The binder covers a patch of strands, loops and helical edges on the S4 RNA-binding domain of Streptococcus pneumoniae tyrosine--tRNA ligase, where charged and hydrophobic side chains lie side by side.

Target: NNIVELLVSSGIVNSKRQAREDVQNGAIYVNGDRIQDLDYVLSDADKLENELTVIRRGKKKYFVLTY

Starting antibody Fv: VH: QVQLVQSGAEVKKPGASVKVSCKASGYGYTSRIFNWMRQAPGQGLEWMGWIKRNNGKTTYADKFQGRVTFTLDTSISTAYMELSRLRSDDTAVYYCARKLQYLYMFEGISIWGQGTLVTVSS VL: DVVMTQSPLSLPVTLGQPASISCRSSQSLLYSDGVTELHWYLQKPGQSPQLLIYELSNRASGVPDRFSGSGSGTDFTLKISRVEAEDVGVYYCMQTRHKPYTFGQGTKLEIK

HC and LC denote the binder's heavy and light chains, each numbered sequentially. All structures and outcomes come from comparing computed models, with nothing measured. Replacements are carried forward only when they improve on the running best.

## Trial 1

Is HC p.Lys52Arg/p.Arg53Glu something I'd regret ordering?

Prediction: No, modelled binding improves, and both replacements are kept. In CDR-H2, neither old residue holds the target steadily, whereas HC Arg52 grazes target Asp33, Arg34 and Ile35. HC Glu53 stays unengaged. HC Arg32 and Asn54 gain hydrogen bonds to target Asp33 and Asp46 respectively, so the pair's benefit may be indirect.

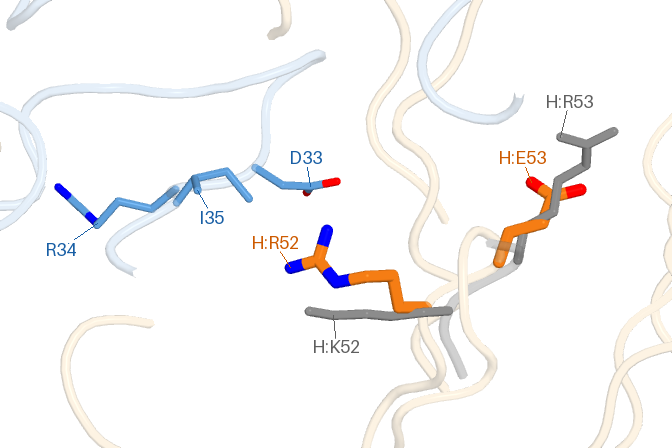
HC p.Lys52Arg/p.Arg53Glu, old side chains gray and new orange, with target Asp33, Arg34 and Ile35 in blue. The close-ups each come from a single predicted structure, whose polar contacts are dashed; the text follows the consensus of the predictions, so the two can differ.

## Trial 2

What would you expect LC p.Glu55Ser to do to binding strength?

Prediction: Probably weaken it. The CDR-L2 glutamate forms a salt bridge with target Arg56. Serine, short and neutral, finds no lasting partner, suggesting that this charge pair matters.

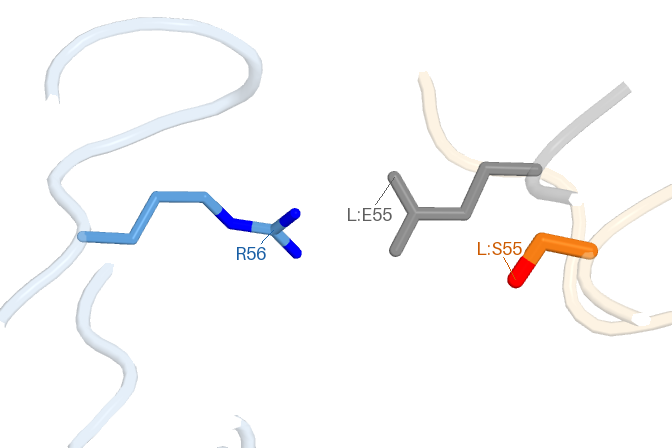
LC p.Glu55Ser with target Arg56.

## Trial 3

How would you characterise the impact of LC p.Val35Phe on the bound state?

Prediction: The modelled complex is greatly destabilised. The CDR-L1 valine rests against target Lys59. A bulky ring may not fit there, but the variant cannot be placed reliably, so crowding remains a guess.

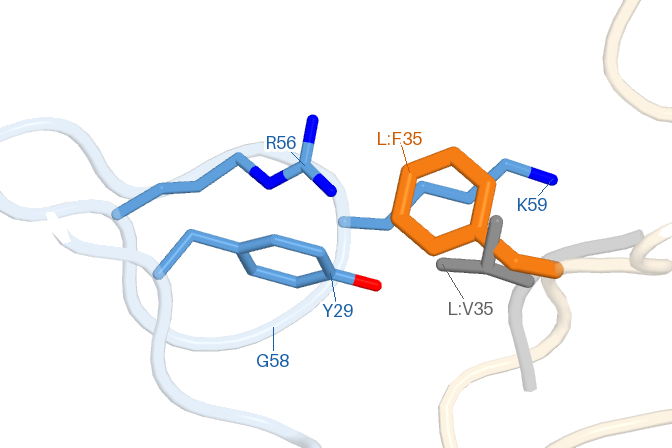
LC p.Val35Phe with target Tyr29, Arg56, Gly58 and Lys59.

## Trial 4

Does binding survive LC p.Asp33Ser/p.Glu37Tyr intact?

Prediction: No, it is expected to weaken sharply. Both CDR-L1 acids form salt bridges with target Arg34, and the aspartate also hydrogen-bonds to target Tyr29. Removing both plausibly dismantles this network, though the variant's position is uncertain and neither replacement can be blamed alone.

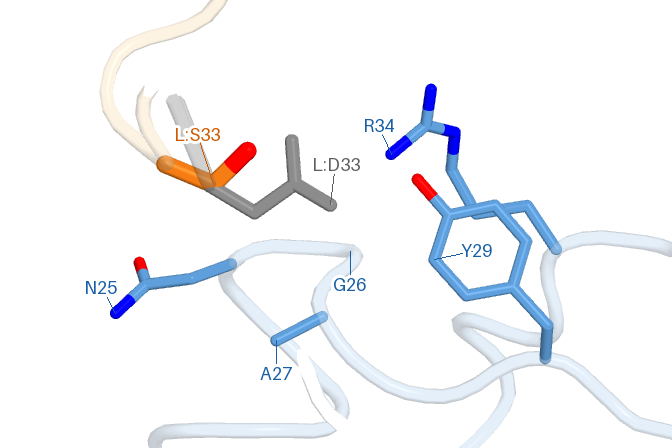
LC p.Asp33Ser, overlaid on the earlier pose, with target Tyr29 and Arg34.

## Trial 5

Does the LC p.Asp33Glu variant bind better or worse than the running best?

Prediction: Worse; computed binding drops. Glutamate keeps the charge but loses the links to target Tyr29 and Arg34, lying instead against target Gly58 and near the like-charged Asp22. One extra carbon seems too much for this site.

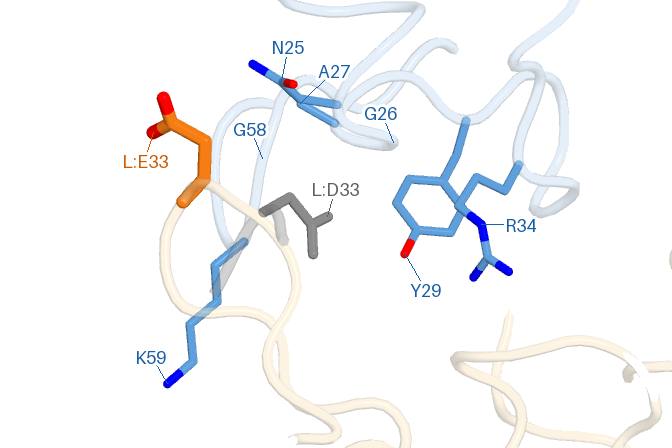
LC p.Asp33Glu with target Tyr29, Arg34 and Gly58.

## Trial 6

Would HC p.Lys99Thr/LC p.Asp33Met leave the antibody binding any differently?

Prediction: Yes, more weakly in the model. In CDR-H3, threonine loses lysine's hydrogen bond to the target Gly32 backbone. Methionine trades aspartate's polar links to target Tyr29 and Arg34 for packing against target Arg57 and Gly58. Either loss could be responsible.

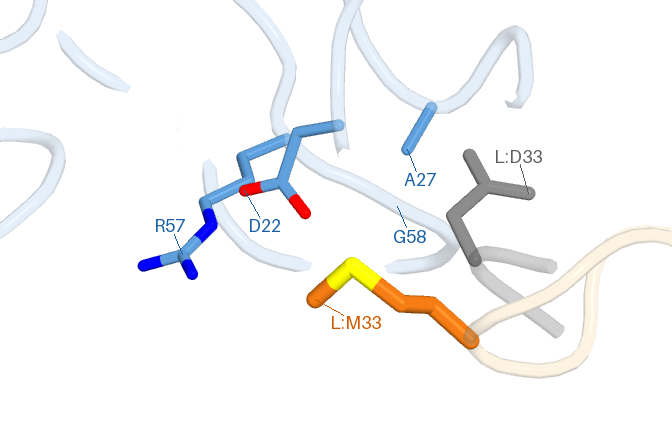
LC p.Asp33Met, the old binder overlaid on the new pose, with target Arg57 and Gly58.

## Trial 7

Would I regret ordering LC p.Tyr31Gly/p.Asp33Asn?

Prediction: Not really; modelled binding is about the same, so the running best stands. Glycine gives up tyrosine's contacts with target Gly26, Arg34 and Gln36. Asparagine loses the salt bridge but keeps the hydrogen bond to target Tyr29 and adds one to the Gly26 backbone. Size and hydrogen bonding may outweigh charge at LC position 33, although new bonds elsewhere could be compensating.

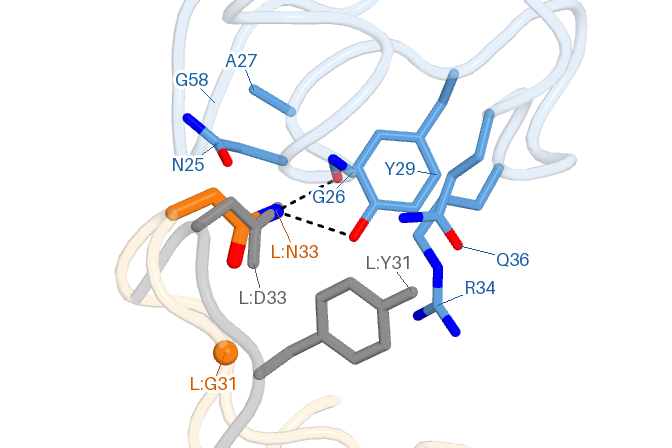
LC p.Tyr31Gly/p.Asp33Asn with target Gly26, Tyr29, Arg34 and Gln36.

## Trial 8

What, if anything, should HC p.Tyr104Leu do to binding strength?

Prediction: Probably nothing. The CDR-H3 tyrosine leans on target Val64, while leucine brushes target Val54, Tyr62 and Val64. This hydrophobic patch apparently does not require a ring here.

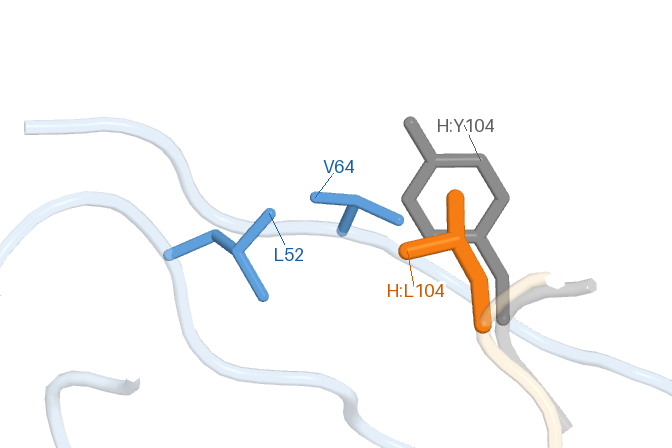
HC p.Tyr104Leu with target Leu52 and Val64.

## Trial 9

How does HC p.Ile33Lys affect the bound state?

Prediction: Its computed stability is essentially unaltered. Either side chain at this CDR-H1 position sits against target Asp33. Lysine forms no salt bridge, a reminder that nearby opposite charges need not pair.

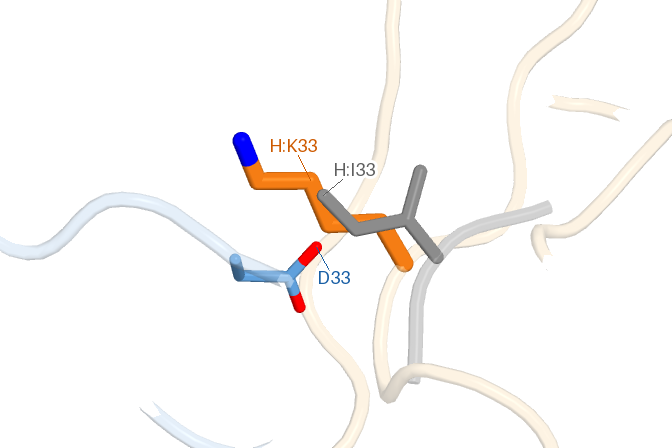
HC p.Ile33Lys with target Asp33.

## Trial 10

Does binding come through HC p.Tyr29Met/LC p.Glu55Gln intact?

Prediction: No, it weakens in the model. In CDR-H1, methionine retains tyrosine's contacts with target Leu48 and Glu49, but loses Leu52 and the hydrogen bond to Glu51. Glutamine reduces the salt bridge with target Arg56 to a glancing touch. Both changes may contribute.

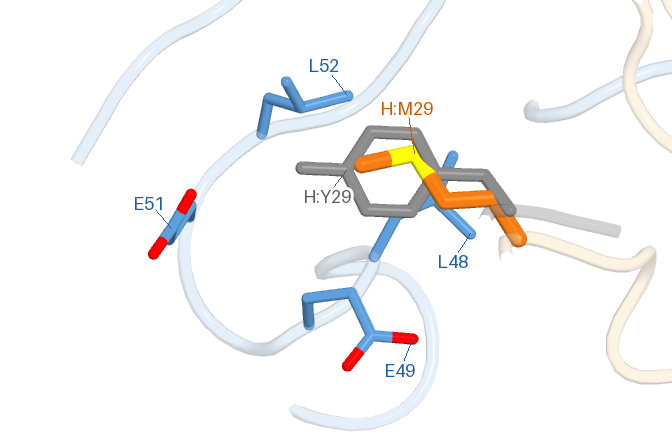
HC p.Tyr29Met with target Leu48, Glu49, Glu51 and Leu52.

## Trial 11

I'm considering HC p.Asn54Ser. Does it bind better or worse than the running best?

Prediction: Better; computed binding improves, and serine is kept. The CDR-H2 asparagine touches target Ala45 and hydrogen-bonds to Asp46. Serine bonds instead to target Tyr40 and, through its backbone, Ser43. The smaller residue may let the loop settle more comfortably.

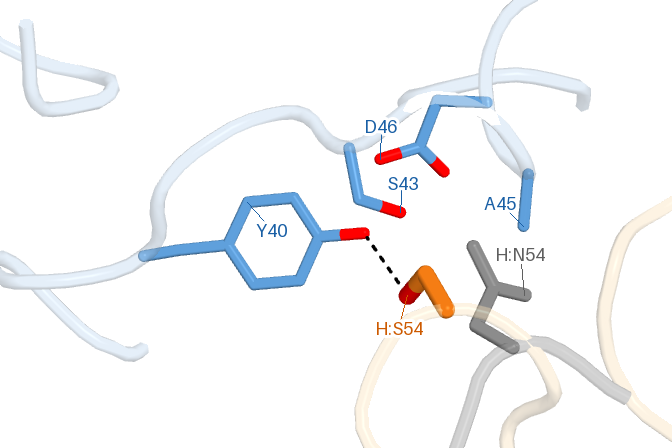
HC p.Asn54Ser with target Tyr40, Ser43, Ala45 and Asp46.

## Trial 12

Would HC p.Met105Lys/LC p.Ser32Ala bind any differently from the running best?

Prediction: Yes, more strongly in the model, and both carry forward. The CDR-H3 lysine lies against target Tyr62, as methionine does. In CDR-L1, alanine gives up serine's hydrogen bond to the target Asn25 backbone. HC Tyr27 and Gly28 newly engage target Glu49, which may help, but neither replacement can be credited alone.

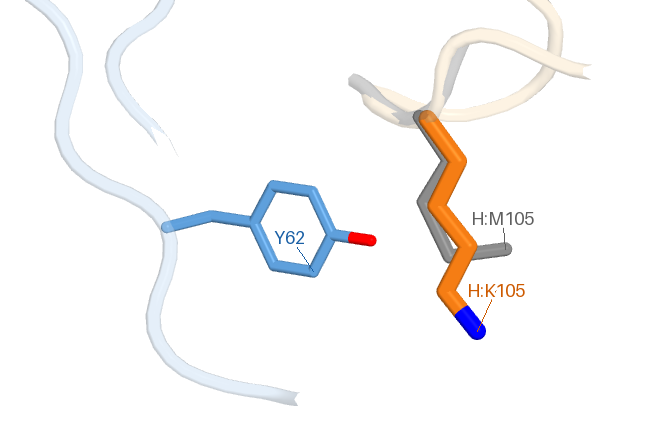
HC p.Met105Lys with target Tyr62.

## Trial 13

Is HC p.Tyr27Lys/p.Arg52Ile an order I'd regret?

Prediction: Probably; modelled binding gets worse. The CDR-H1 tyrosine touches target Glu49 and hydrogen-bonds to Glu51, while the arginine skims target Asp33, Arg34, Ile35 and Tyr40. Neither new residue holds a contact, even lysine with acids to pair with, so either loss may count.

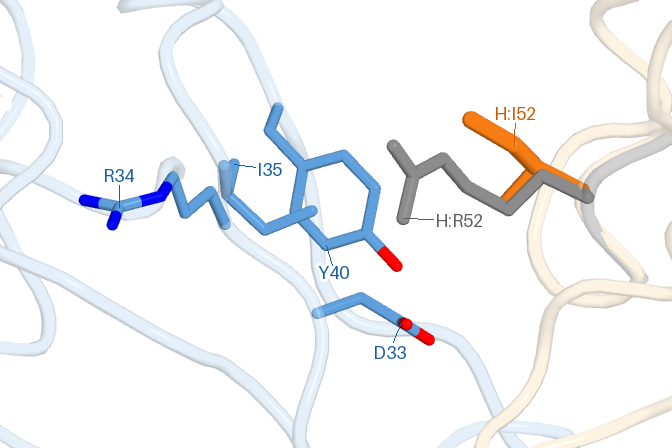
HC p.Arg52Ile with target Asp33, Arg34, Ile35 and Tyr40.

## Trial 14

What effect on binding would you expect from HC p.Gln101Met?

Prediction: It probably strengthens, and methionine is kept. Both CDR-H3 residues only graze target Val54, while HC Tyr104 shifts from target Tyr62 to Val64. A less polar side chain may suit these hydrophobic surroundings, but the contacts do not clearly explain the gain.

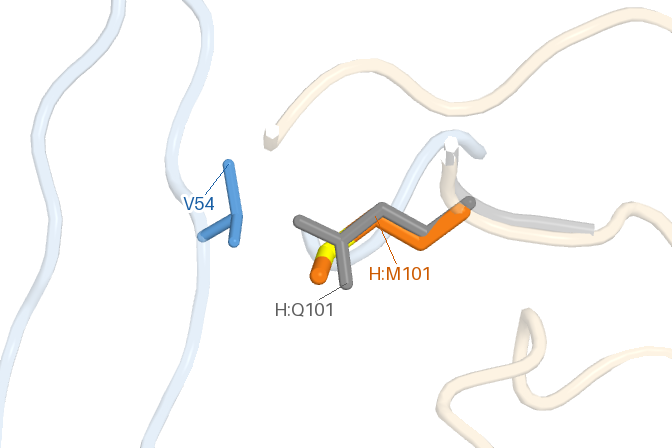
HC p.Gln101Met with target Val54.

## Trial 15

What is the impact of HC p.Lys105Leu on the bound state?

Prediction: Its modelled stability is about the same, so lysine stays. Leucine also rests on target Tyr62, suggesting that the hydrocarbon portion matters more than the charge.

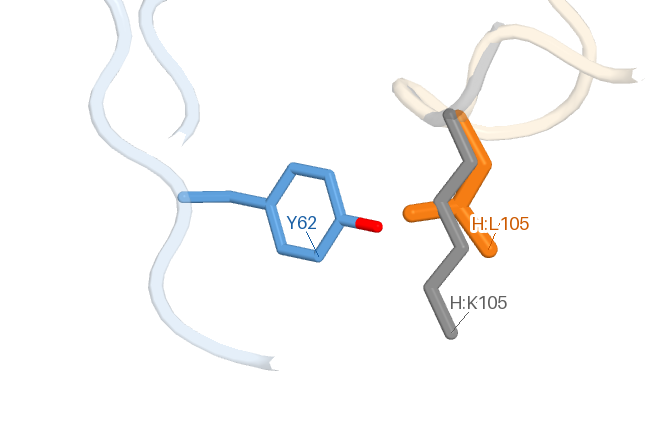
HC p.Lys105Leu with target Tyr62.

## Trial 16

Does binding survive HC p.Gly26Lys intact?

Prediction: Yes, with no real change expected. The CDR-H1 glycine scarcely reaches target Glu49, and lysine makes no lasting contact, consistent with a peripheral position.

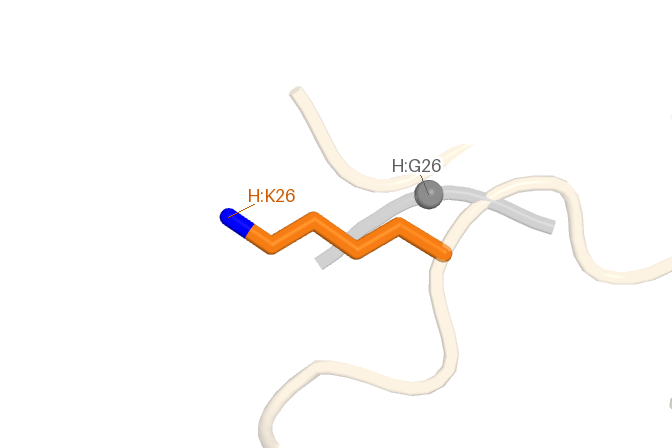
HC p.Gly26Lys, with no target residue near enough to draw.

## Trial 17

Would HC p.Ser54Asn/p.Met101Gln bind better or worse than the running best?

Prediction: Much worse; computed binding drops steeply. This reverses two replacements that each help separately. Asparagine retains a bond to target Tyr40 but exchanges Ser43 for Ala45 and Asp46. Glutamine still grazes target Val54, and HC Tyr104 leaves target Val64. These shifts hardly explain so large a drop.

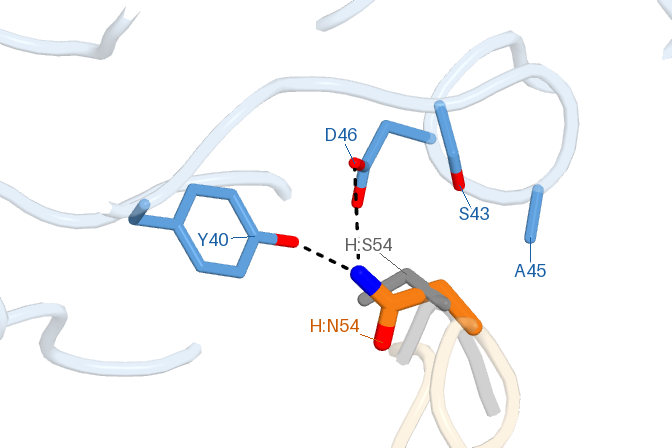
HC p.Ser54Asn with target Tyr40, Ser43, Ala45 and Asp46.

## The resulting design

The overall best, from trial 14, carries HC p.Lys52Arg/p.Arg53Glu/p.Asn54Ser/p.Gln101Met/p.Met105Lys and LC p.Ser32Ala. It is predicted to bind far better than the start, with a confidently modelled interface.

Final sequence: VH: QVQLVQSGAEVKKPGASVKVSCKASGYGYTSRIFNWMRQAPGQGLEWMGWIRESNGKTTYADKFQGRVTFTLDTSISTAYMELSRLRSDDTAVYYCARKLMYLYKFEGISIWGQGTLVTVSS VL: DVVMTQSPLSLPVTLGQPASISCRSSQSLLYADGVTELHWYLQKPGQSPQLLIYELSNRASGVPDRFSGSGSGTDFTLKISRVEAEDVGVYYCMQTRHKPYTFGQGTKLEIK

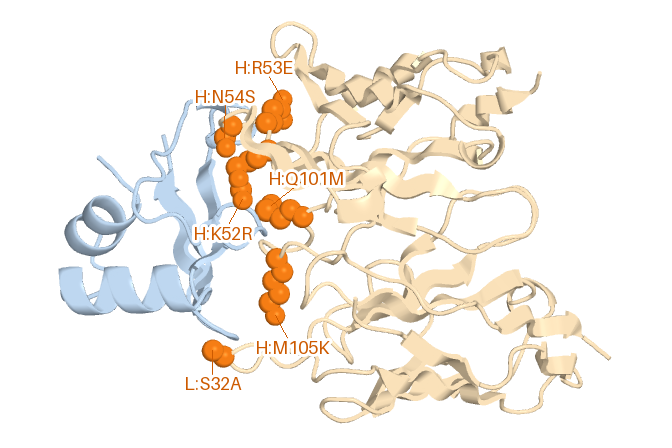
The final complex, target pale blue and binder pale orange, with side chains changed from the start as orange spheres.

On the light chain, the predictions favor acids facing the target's arginines: LC Glu55 for Arg56, and LC Asp33 and Glu37 for Arg34. LC position 33 appears to need a short hydrogen-bonding partner for target Tyr29, and LC position 35 does better with compact valine.

On the heavy chain, they favor small, polar HC Ser54 beside target Tyr40 and Ser43, and hydrophobic HC Met101 near target Val54. Aromatic HC Tyr29 and Phe106 pack around target Leu48, and HC Lys99 pairs with target Asp33, though none is tested alone. HC positions 104 and 105 accept more than one side chain able to pack.

The predictions argue against lengthening LC Asp33, putting a bulky ring at LC position 35, neutralising LC Glu55, or removing both acids facing target Arg34. Less certainly, they discourage replacing the CDR-H1 tyrosines that reach target Glu49 and Glu51.